# Editing a nanobody against a T9SS sorting domain protein

The target was the T9SS type A sorting domain-containing protein from Lentimicrobium sp.

Target sequence: MDFQTGTDQQYPLFASQLNIFPNPVNASGNFSFNAPGSGTAELSLFDLAGKKVAHNSLPISTPGMRSLALNQVFGNLKAREGLYILEVKSDEFRVSGKAIIE

Starting nanobody, numbered sequentially along the chain: QVQLQESGGGLVQAGGSLRLSCAASGSLSSFWAVGWYRQAPGKQRELVAHSLDGGYTHYADSVKGRFTISRDNAKNTVYLQMNSLKPEDTAVYYCNAVRVSSYSPPEVYWGQGTQVTVSS

Predicted structure:
């Protein structure tokens, strides 16, 4: 596996995680992920009880890294202080990240 | 496959204290978050507290300063120390554990619940 660049983190974790920044996110925040191909991505936010609390679909026209604003994707997050799981899923991949909303 | 079992509930007078325990049948170190929820009769289940791996904690406003969540990964046990109990704290308390991985849906596990009753 010589195609990936590592950091201080475990190699598989860095290659496959969503990045949420800042985290905690308070006014607005961003997340990034690497899309391995084109298609439609389903983006979901779950609370820690397992309930889907927000959802959106995103067309992916080109593979690669992208960054999106949480408020642009999910809208009204201001009343949602707490801990959440962000999932991005398509036919080709699934990644999850940990969101702390303040 | 992880099973969670709560204990430590019971009847206590207002102003008193209880410590709840949640024993896991597997390793808690694989879980991002553990937490406590509660459900009073006729109400929806509500968050009480979360504890993240790494020590970050979050509490519902109604319990801040009175309740403390902790975890002991060596014992695979989560605790909830409840002080200054009020009748409004009467509920069934549930432990949960959340695992997040890159290639599968989030996993959420629940215990069976333990009753806490606070008398005036």
């Amino acid at each position: 596996m010589d195609f990936q660049t590592g950091t201080d983190q475990q190699y598989p974790l860095f290659a496959s995680q969503l990045n949420i920044f800042p985290n905690p996110v308070n006014a607005s925040g961003n997340f990034s992920f690497n899309a391995p191909g084109s298609g439609t991505a389903e983006l979901s936010l779950f609370d820690l009880a397992g309930k889907k609390v927000a959802h959106n679909s995103l067309p992916i026209s080109t593979p690669g890294m992208r960054s999106l604003a949480l408020n642009q994707v999910f809208g009204n997050l201001k009343a949602r202080e707490g801990l959440y799981i962000l999932e991005v899923k398509s036919d080709e991949f699934r990644v999850s990240g940990k969101a702390i909303i303040e | 496959q992880v099973q969670l079992q709560e204990s430590g509930g019971g009847l206590v007078q207002a102003g008193g204290s209880l410590r709840l325990s949640c024993a896991a049948s597997g390793s808690l170190s694989s879980f991002w978050a553990v937490g406590w929820y509660r459900q009073a009769p006729g109400k929806q289940r509500e968050l009480v507290a979360h504890s993240l791996d790494g020590g970050y904690t979050h509490y519902a406003d109604s319990v801040k300063g009175r309740f403390t969540i902790s975890r002991d990964n060596a014992k695979n046990t989560v605790y909830l120390q409840m002080n200054s109990l009020k009748p409004e704290d009467t509920a069934v308390y549930y432990c949960n554990a959340v695992r997040v991985s890159s290639y599968s849906p989030p996993e959420v596990y629940w215990g069976q619940g333990t009753q806490v009753t606070v008398s005036s």

All structures and binding effects described here were computed, and only experiments could confirm them.

## Step 1: V108I

The edit V108I, in the binder's CDR3, scored far above the starting design and became the incumbent. Valine had only grazed target L48, A49 and G50, and isoleucine did likewise. A larger aliphatic side chain may have suited this nonpolar patch, but the contacts did not explain so large a gain.

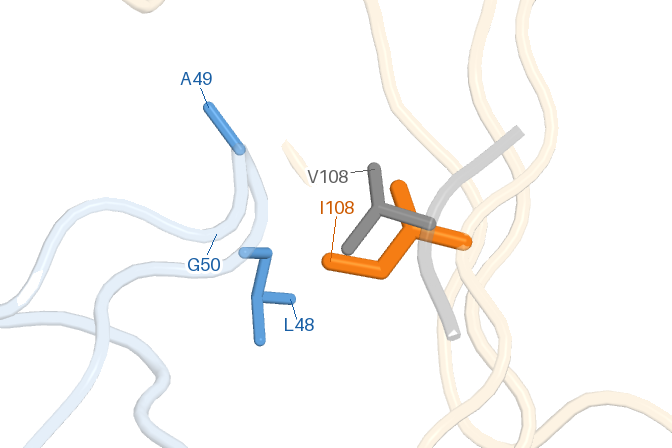
V108I beside target L48, A49 and G50, with the old side chain in gray, the new one in orange and target residues in blue. In every panel, a dashed line is a polar contact in that particular model; the text follows the consensus of the predictions, so the two can differ.

## Step 2: Y56A

Y56A in CDR2 scored about level with the incumbent and was not kept. Tyrosine had rested against target L83 and I100, whereas alanine found no lasting contact. Binder L52 also lost target I100, and binder H58 lost target E81 and G82. Apparently this packing was dispensable.

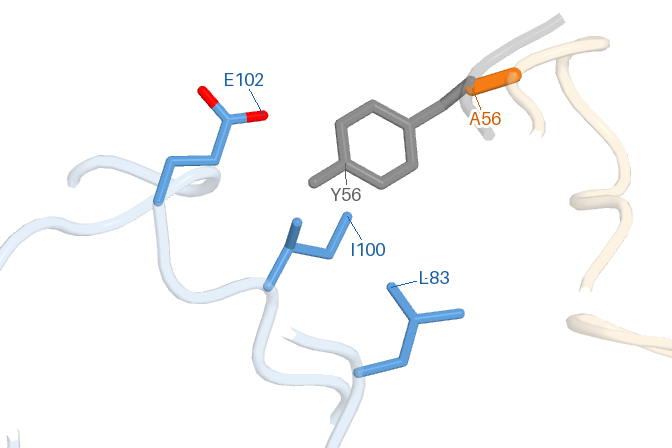
Y56A with target L83, I100 and E102.

## Step 3: N96Y

With N96Y in CDR3, the modelled interface deteriorated sharply, and the incumbent stood. Asparagine had formed a hydrogen bond to the backbone of target L48. The tyrosine variant could not be placed reliably on the target, so its contacts were unknown. A bulky ring plausibly could not fit where the small amide had bonded.

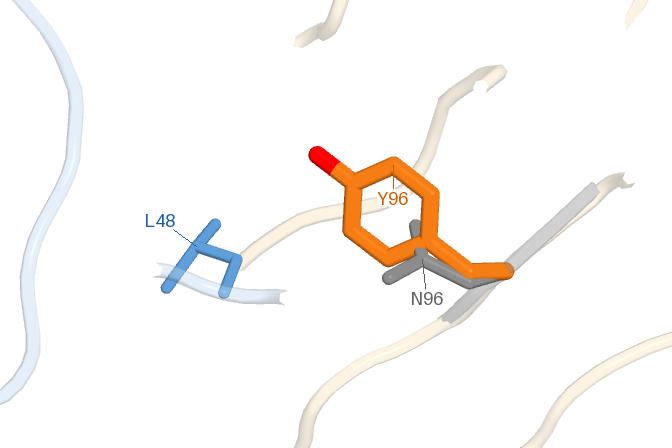
N96Y near target L48, with the variant laid onto the earlier design's pose.

## Step 4: W32Y

The CDR1 edit W32Y scored far below the incumbent and was discarded. Tryptophan had spanned target L48, L83, Y84, K98 and A99, of which tyrosine retained only K98. Being aromatic was evidently not enough: this largely hydrophobic surface seemed to need the breadth of the indole ring.

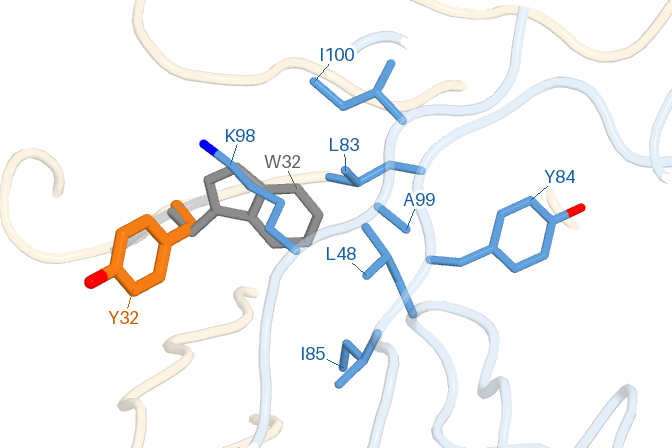
W32Y among target L48, L83, Y84, K98 and A99.

## Step 5: P105S

P105S in CDR3 scored below the incumbent, so proline stayed. Proline had lightly brushed target R94, and serine made similarly faint contact with target E87, R94 and S96. The pose shifted, bringing CDR3 new contacts with target S96 and I85. In exchange, some CDR2 packing was lost, along with the hydrogen bond from binder Y37 to the backbone of target A49. Proline may have mattered mainly by restraining the loop.

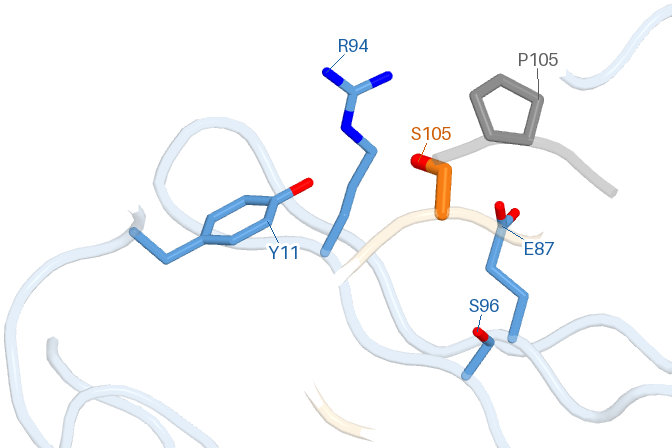
P105S with target Y11, E87, R94 and S96.

## Step 6: H58N

The CDR2 edit H58N made no clear difference, and the incumbent remained. Histidine's packing against target E81 and G82 gave way to a hydrogen bond from asparagine to the E81 backbone. Meanwhile, binder Y37 lost its bond to target A49, so the gain and losses may have cancelled.

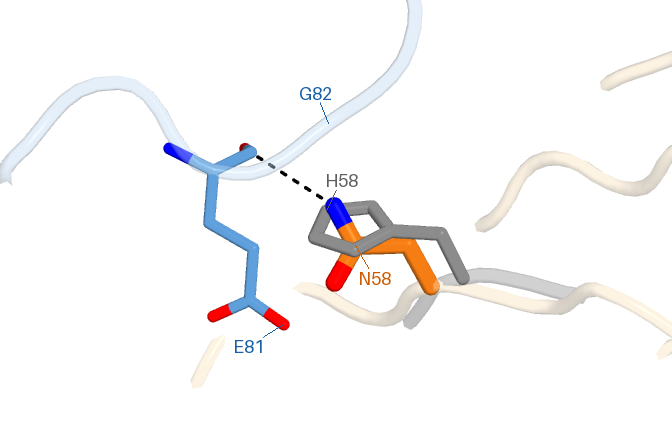
H58N beside target E81 and G82.

## Step 7: L52T

The modelled interface improved with L52T in CDR2, which joined V108I in the incumbent. Leucine had lain against target L83 and I100, while threonine met only L83. A smaller, more polar side chain may have sat more comfortably here, although the contacts alone did not account for the improvement.

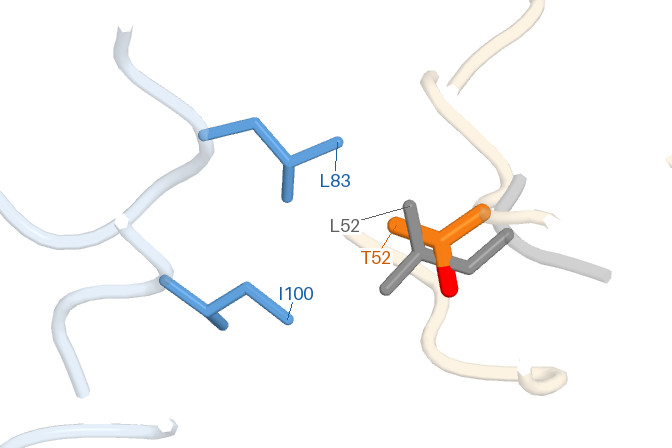
L52T with target L83 and I100.

## Step 8: H58R

H58R scored on a par with the incumbent and was set aside. Where histidine had touched target E81 and G82, arginine concentrated on E81, combining packing, a bond to its backbone and a salt bridge. Elsewhere, binder Y37 lost its bond to target A49, and binder H50 and I108 lost their packing against target L48 and A49, respectively. Complementary charge thus brought no net benefit.

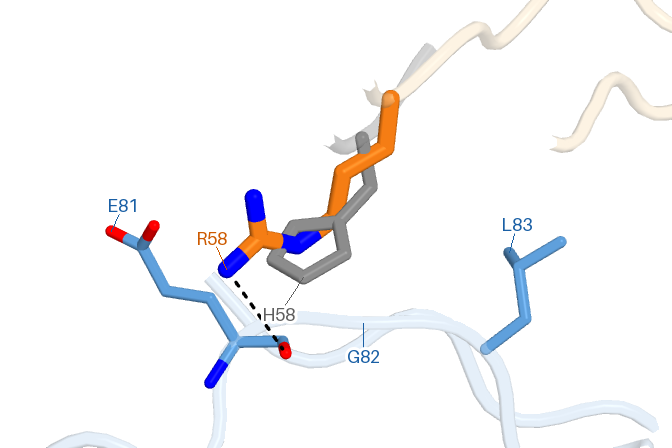
H58R with target E81, G82 and L83.

## Step 9: G55T

G55T in CDR2 left the design about where it had been, and glycine was retained. Neither residue touched the target consistently. Hydrogen bonds appeared from binder H50 to the target L83 backbone and from the CDR3 backbone to target R94, while that from binder Y37 to target A49 disappeared. These indirect changes yielded no advantage.

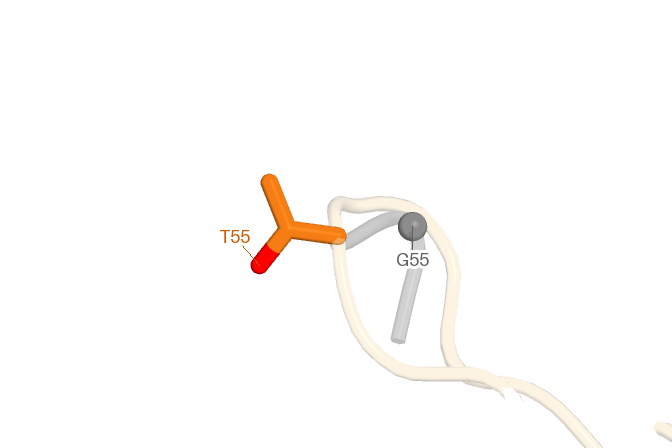
G55T, with no target residue near enough to be drawn.

## Step 10: Y56W

Y56W roughly matched the incumbent and was not adopted. Tryptophan preserved tyrosine's contacts with target L83 and I100, reached target G82 and formed a hydrogen bond to target E102. Since enlarging this side chain mattered as little as trimming it to alanine, the position appeared to contribute little.

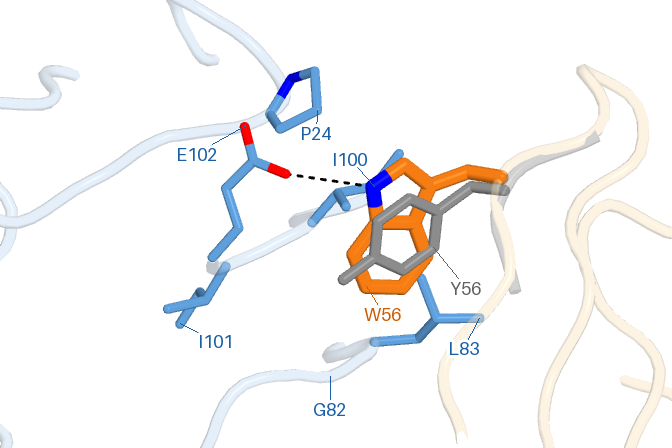
Y56W among target G82, L83, I100 and E102.

## Step 11: P106A

The CDR3 edit P106A scored above the incumbent and was carried forward with V108I and L52T. Alanine kept proline's contact with target I85, and its backbone gained a hydrogen bond to target S96. The backbone of binder S101 also bonded to S96, binder S102 paired backbone to backbone with target L18, and binder V98 reached I85. Against this, binder W32 and H50 lost target L48, and binder H58 lost target G82.

Unlike proline, alanine has a backbone NH and no constraining ring, which may have let the loop settle against the target's strand.

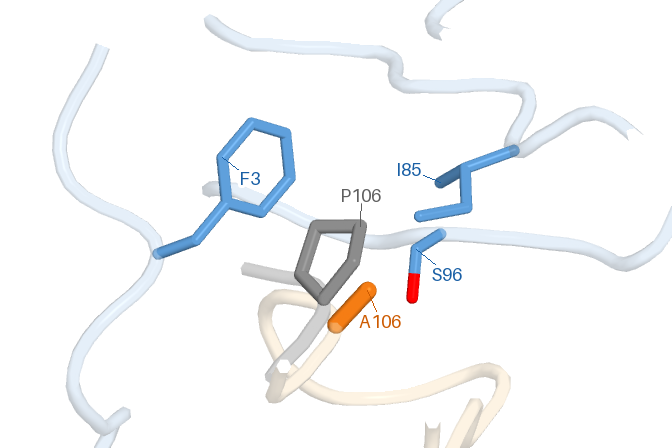
P106A with target F3, I85 and S96, the old binder being laid onto the new pose.

## Step 12: Y56W

Tried again with A106 in place, Y56W scored about the same as the incumbent and was left out. Tyrosine by now formed a hydrogen bond to target E81 and lay against target L83, I100 and E102. Tryptophan kept L83 and I100 but exchanged the acidic partners for target G82, apparently an even trade.

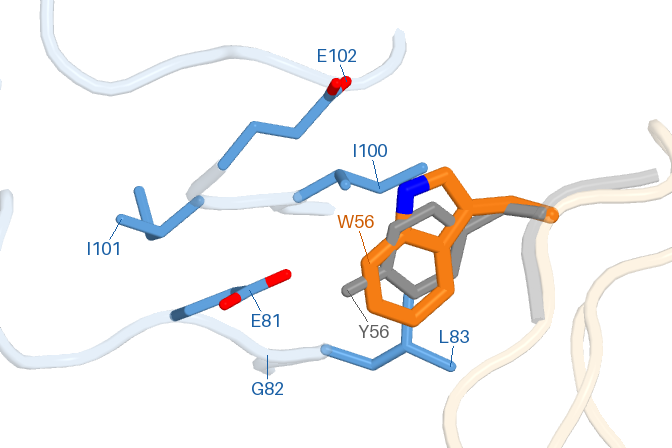
Y56W with target E81, G82, L83, I100 and E102.

## Step 13: V100P

V100P in CDR3 made the modelled interface deteriorate greatly and was rejected. Valine had covered target S96, G97 and K98, but proline held no stable contact. The pose moved: binder W32 left target L83 and Y84 for S96 and G97, and binder S101 lost its backbone bond to S96. Proline probably both removed useful packing and distorted the loop.

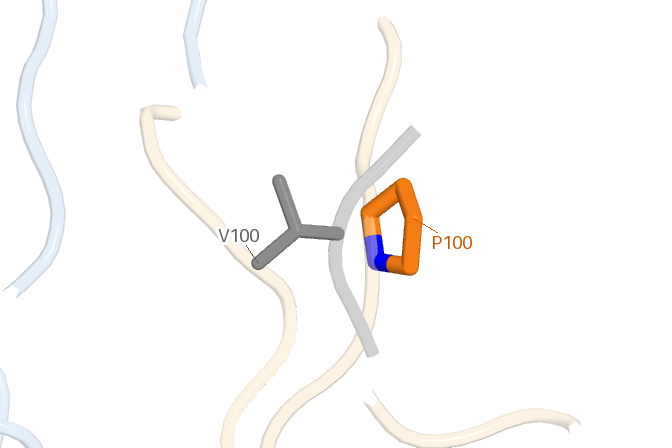
V100P, with the old binder laid onto the new pose and no target residue close enough to be drawn.

## Step 14: P105D

P105D fell far below the incumbent and was dropped. Aspartate maintained proline's packing against target R94 and added a salt bridge to it, but also lay near the negatively charged target E87. Although the packing surrendered in step 11 returned, binder V98 lost target I85, and binder V100 lost target S96 and G97. Repulsion may have contributed, but uncharged serine had also done poorly, suggesting that the loss of the ring itself mattered.

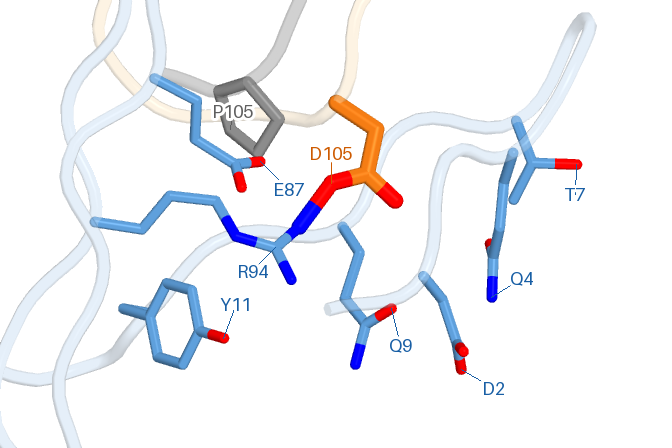
P105D with nearby target residues including Y11, E87 and R94.

## Step 15: V98I

The CDR3 edit V98I scored much like the incumbent, which was retained. Both side chains nestled against target L48 and I85, and binder H50 regained L48. This hydrophobic site seemed to accommodate the extra carbon without rewarding it.

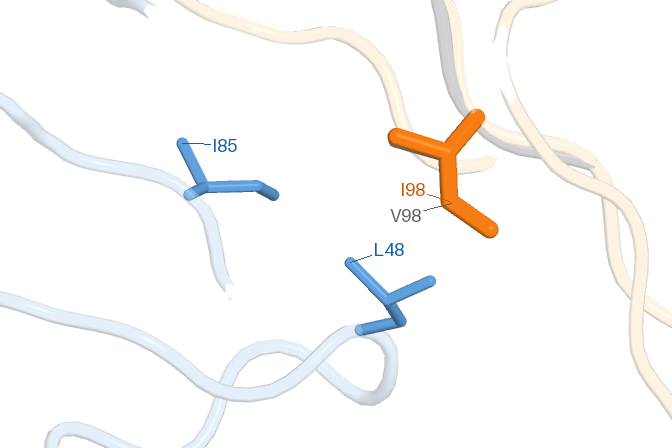
V98I with target L48 and I85.

## Step 16: P105T

After P105T, the modelled interface deteriorated markedly, and proline again stayed. Packing against target R94 was replaced by a hydrogen bond to it. The contacts given up in step 11 came back, while those then gained by binder V98, S101 and S102 with target I85, S96 and L18 vanished. As with serine and aspartate, the likely cause was a loop deprived of proline's rigidity.

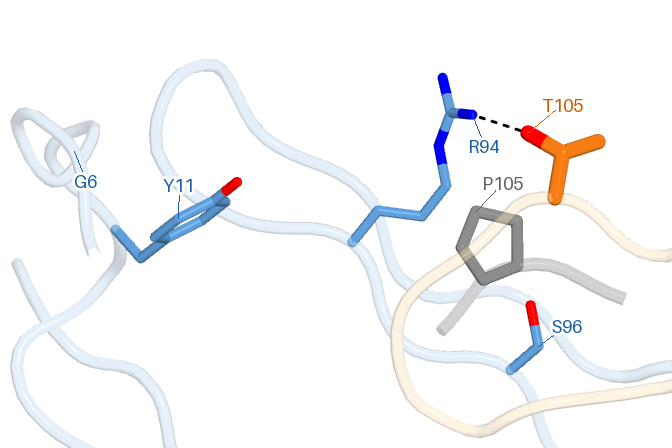
P105T with target G6, Y11, R94 and S96.

## Step 17: S51D

S51D in CDR2 had no appreciable effect and was not taken up. Serine had only skimmed target L83, and aspartate made no persistent contact, though binder H50 recovered target L48. The new charge probably lay too far from the target to matter.

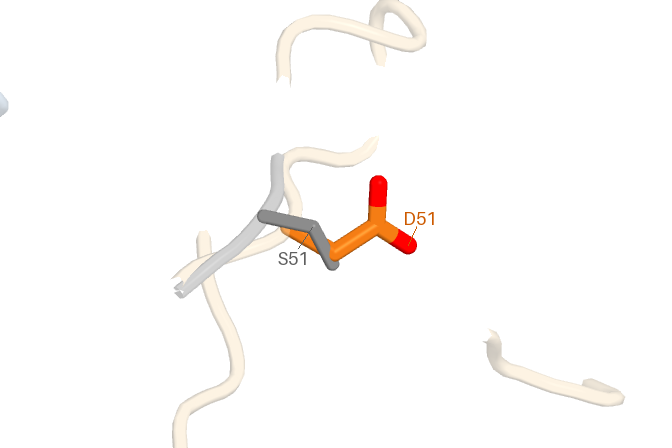
S51D, with no target residue within drawing distance.

## Step 18: Y56V

Y56V scored about even with the incumbent, so tyrosine remained. Valine touched only target I100, giving up the hydrogen bond to target E81 and the packing against target L83 and E102, while binder H50 regained target L48. Together with alanine and tryptophan, this pointed to a position indifferent to side-chain size.

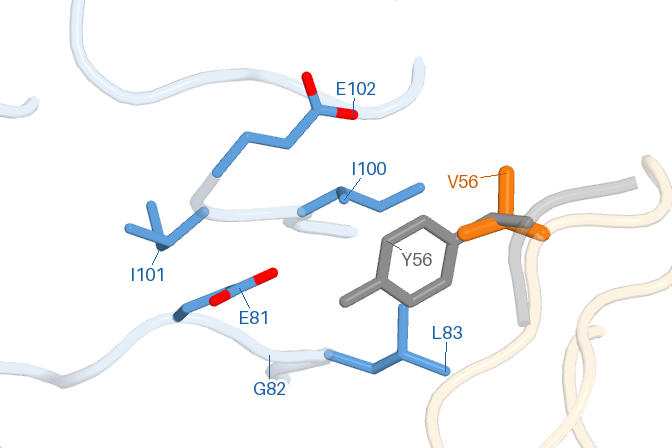
Y56V with target E81, L83, I100 and E102.

## The final design and what the target favored

The best design combined V108I, L52T and P106A. It scored far above the start, and its interface was predicted with confidence.

Final sequence: QVQLQESGGGLVQAGGSLRLSCAASGSLSSFWAVGWYRQAPGKQRELVAHSTDGGYTHYADSVKGRFTISRDNAKNTVYLQMNSLKPEDTAVYYCNAVRVSSYSPAEIYWGQGTQVTVSS

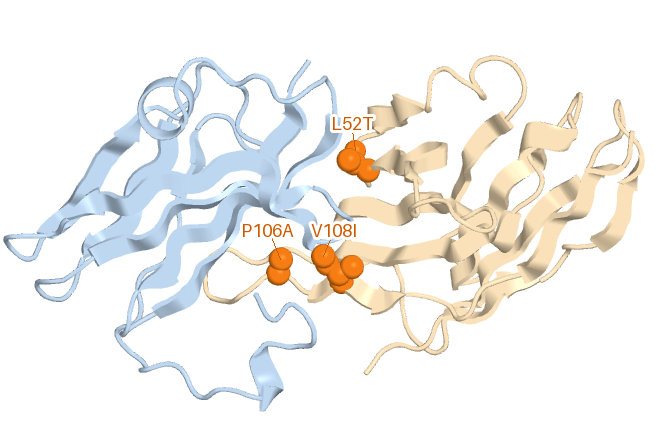
The final complex, with the target in pale blue, the binder in pale orange and the side chains from V108I, L52T and P106A as orange spheres.

The predictions favored a binder that covered the target's hydrophobic strand surface. This meant a broad aromatic, tryptophan, at binder position 32 against target L83, Y84 and K98, and aliphatic side chains in CDR3: valine at 100 along target S96 to K98, valine or isoleucine at 98, and isoleucine at 108, which ended up against target I85. Binder N96 supplied a compact amide for the target L48 backbone, and threonine was preferred to leucine at binder position 52.

Loop shape appeared important too. The models favored proline at binder position 105 but alanine at 106, a pairing that accompanied hydrogen bonds from the CDR3 backbone to target S96 and L18. Binder positions 51, 55, 56 and 58 tolerated the edits tried without benefiting, even from new polar contacts. The changes to avoid in the binder, on these predictions, were a smaller ring at 32, a bulky ring at 96, proline at 100 and a polar replacement for proline at 105.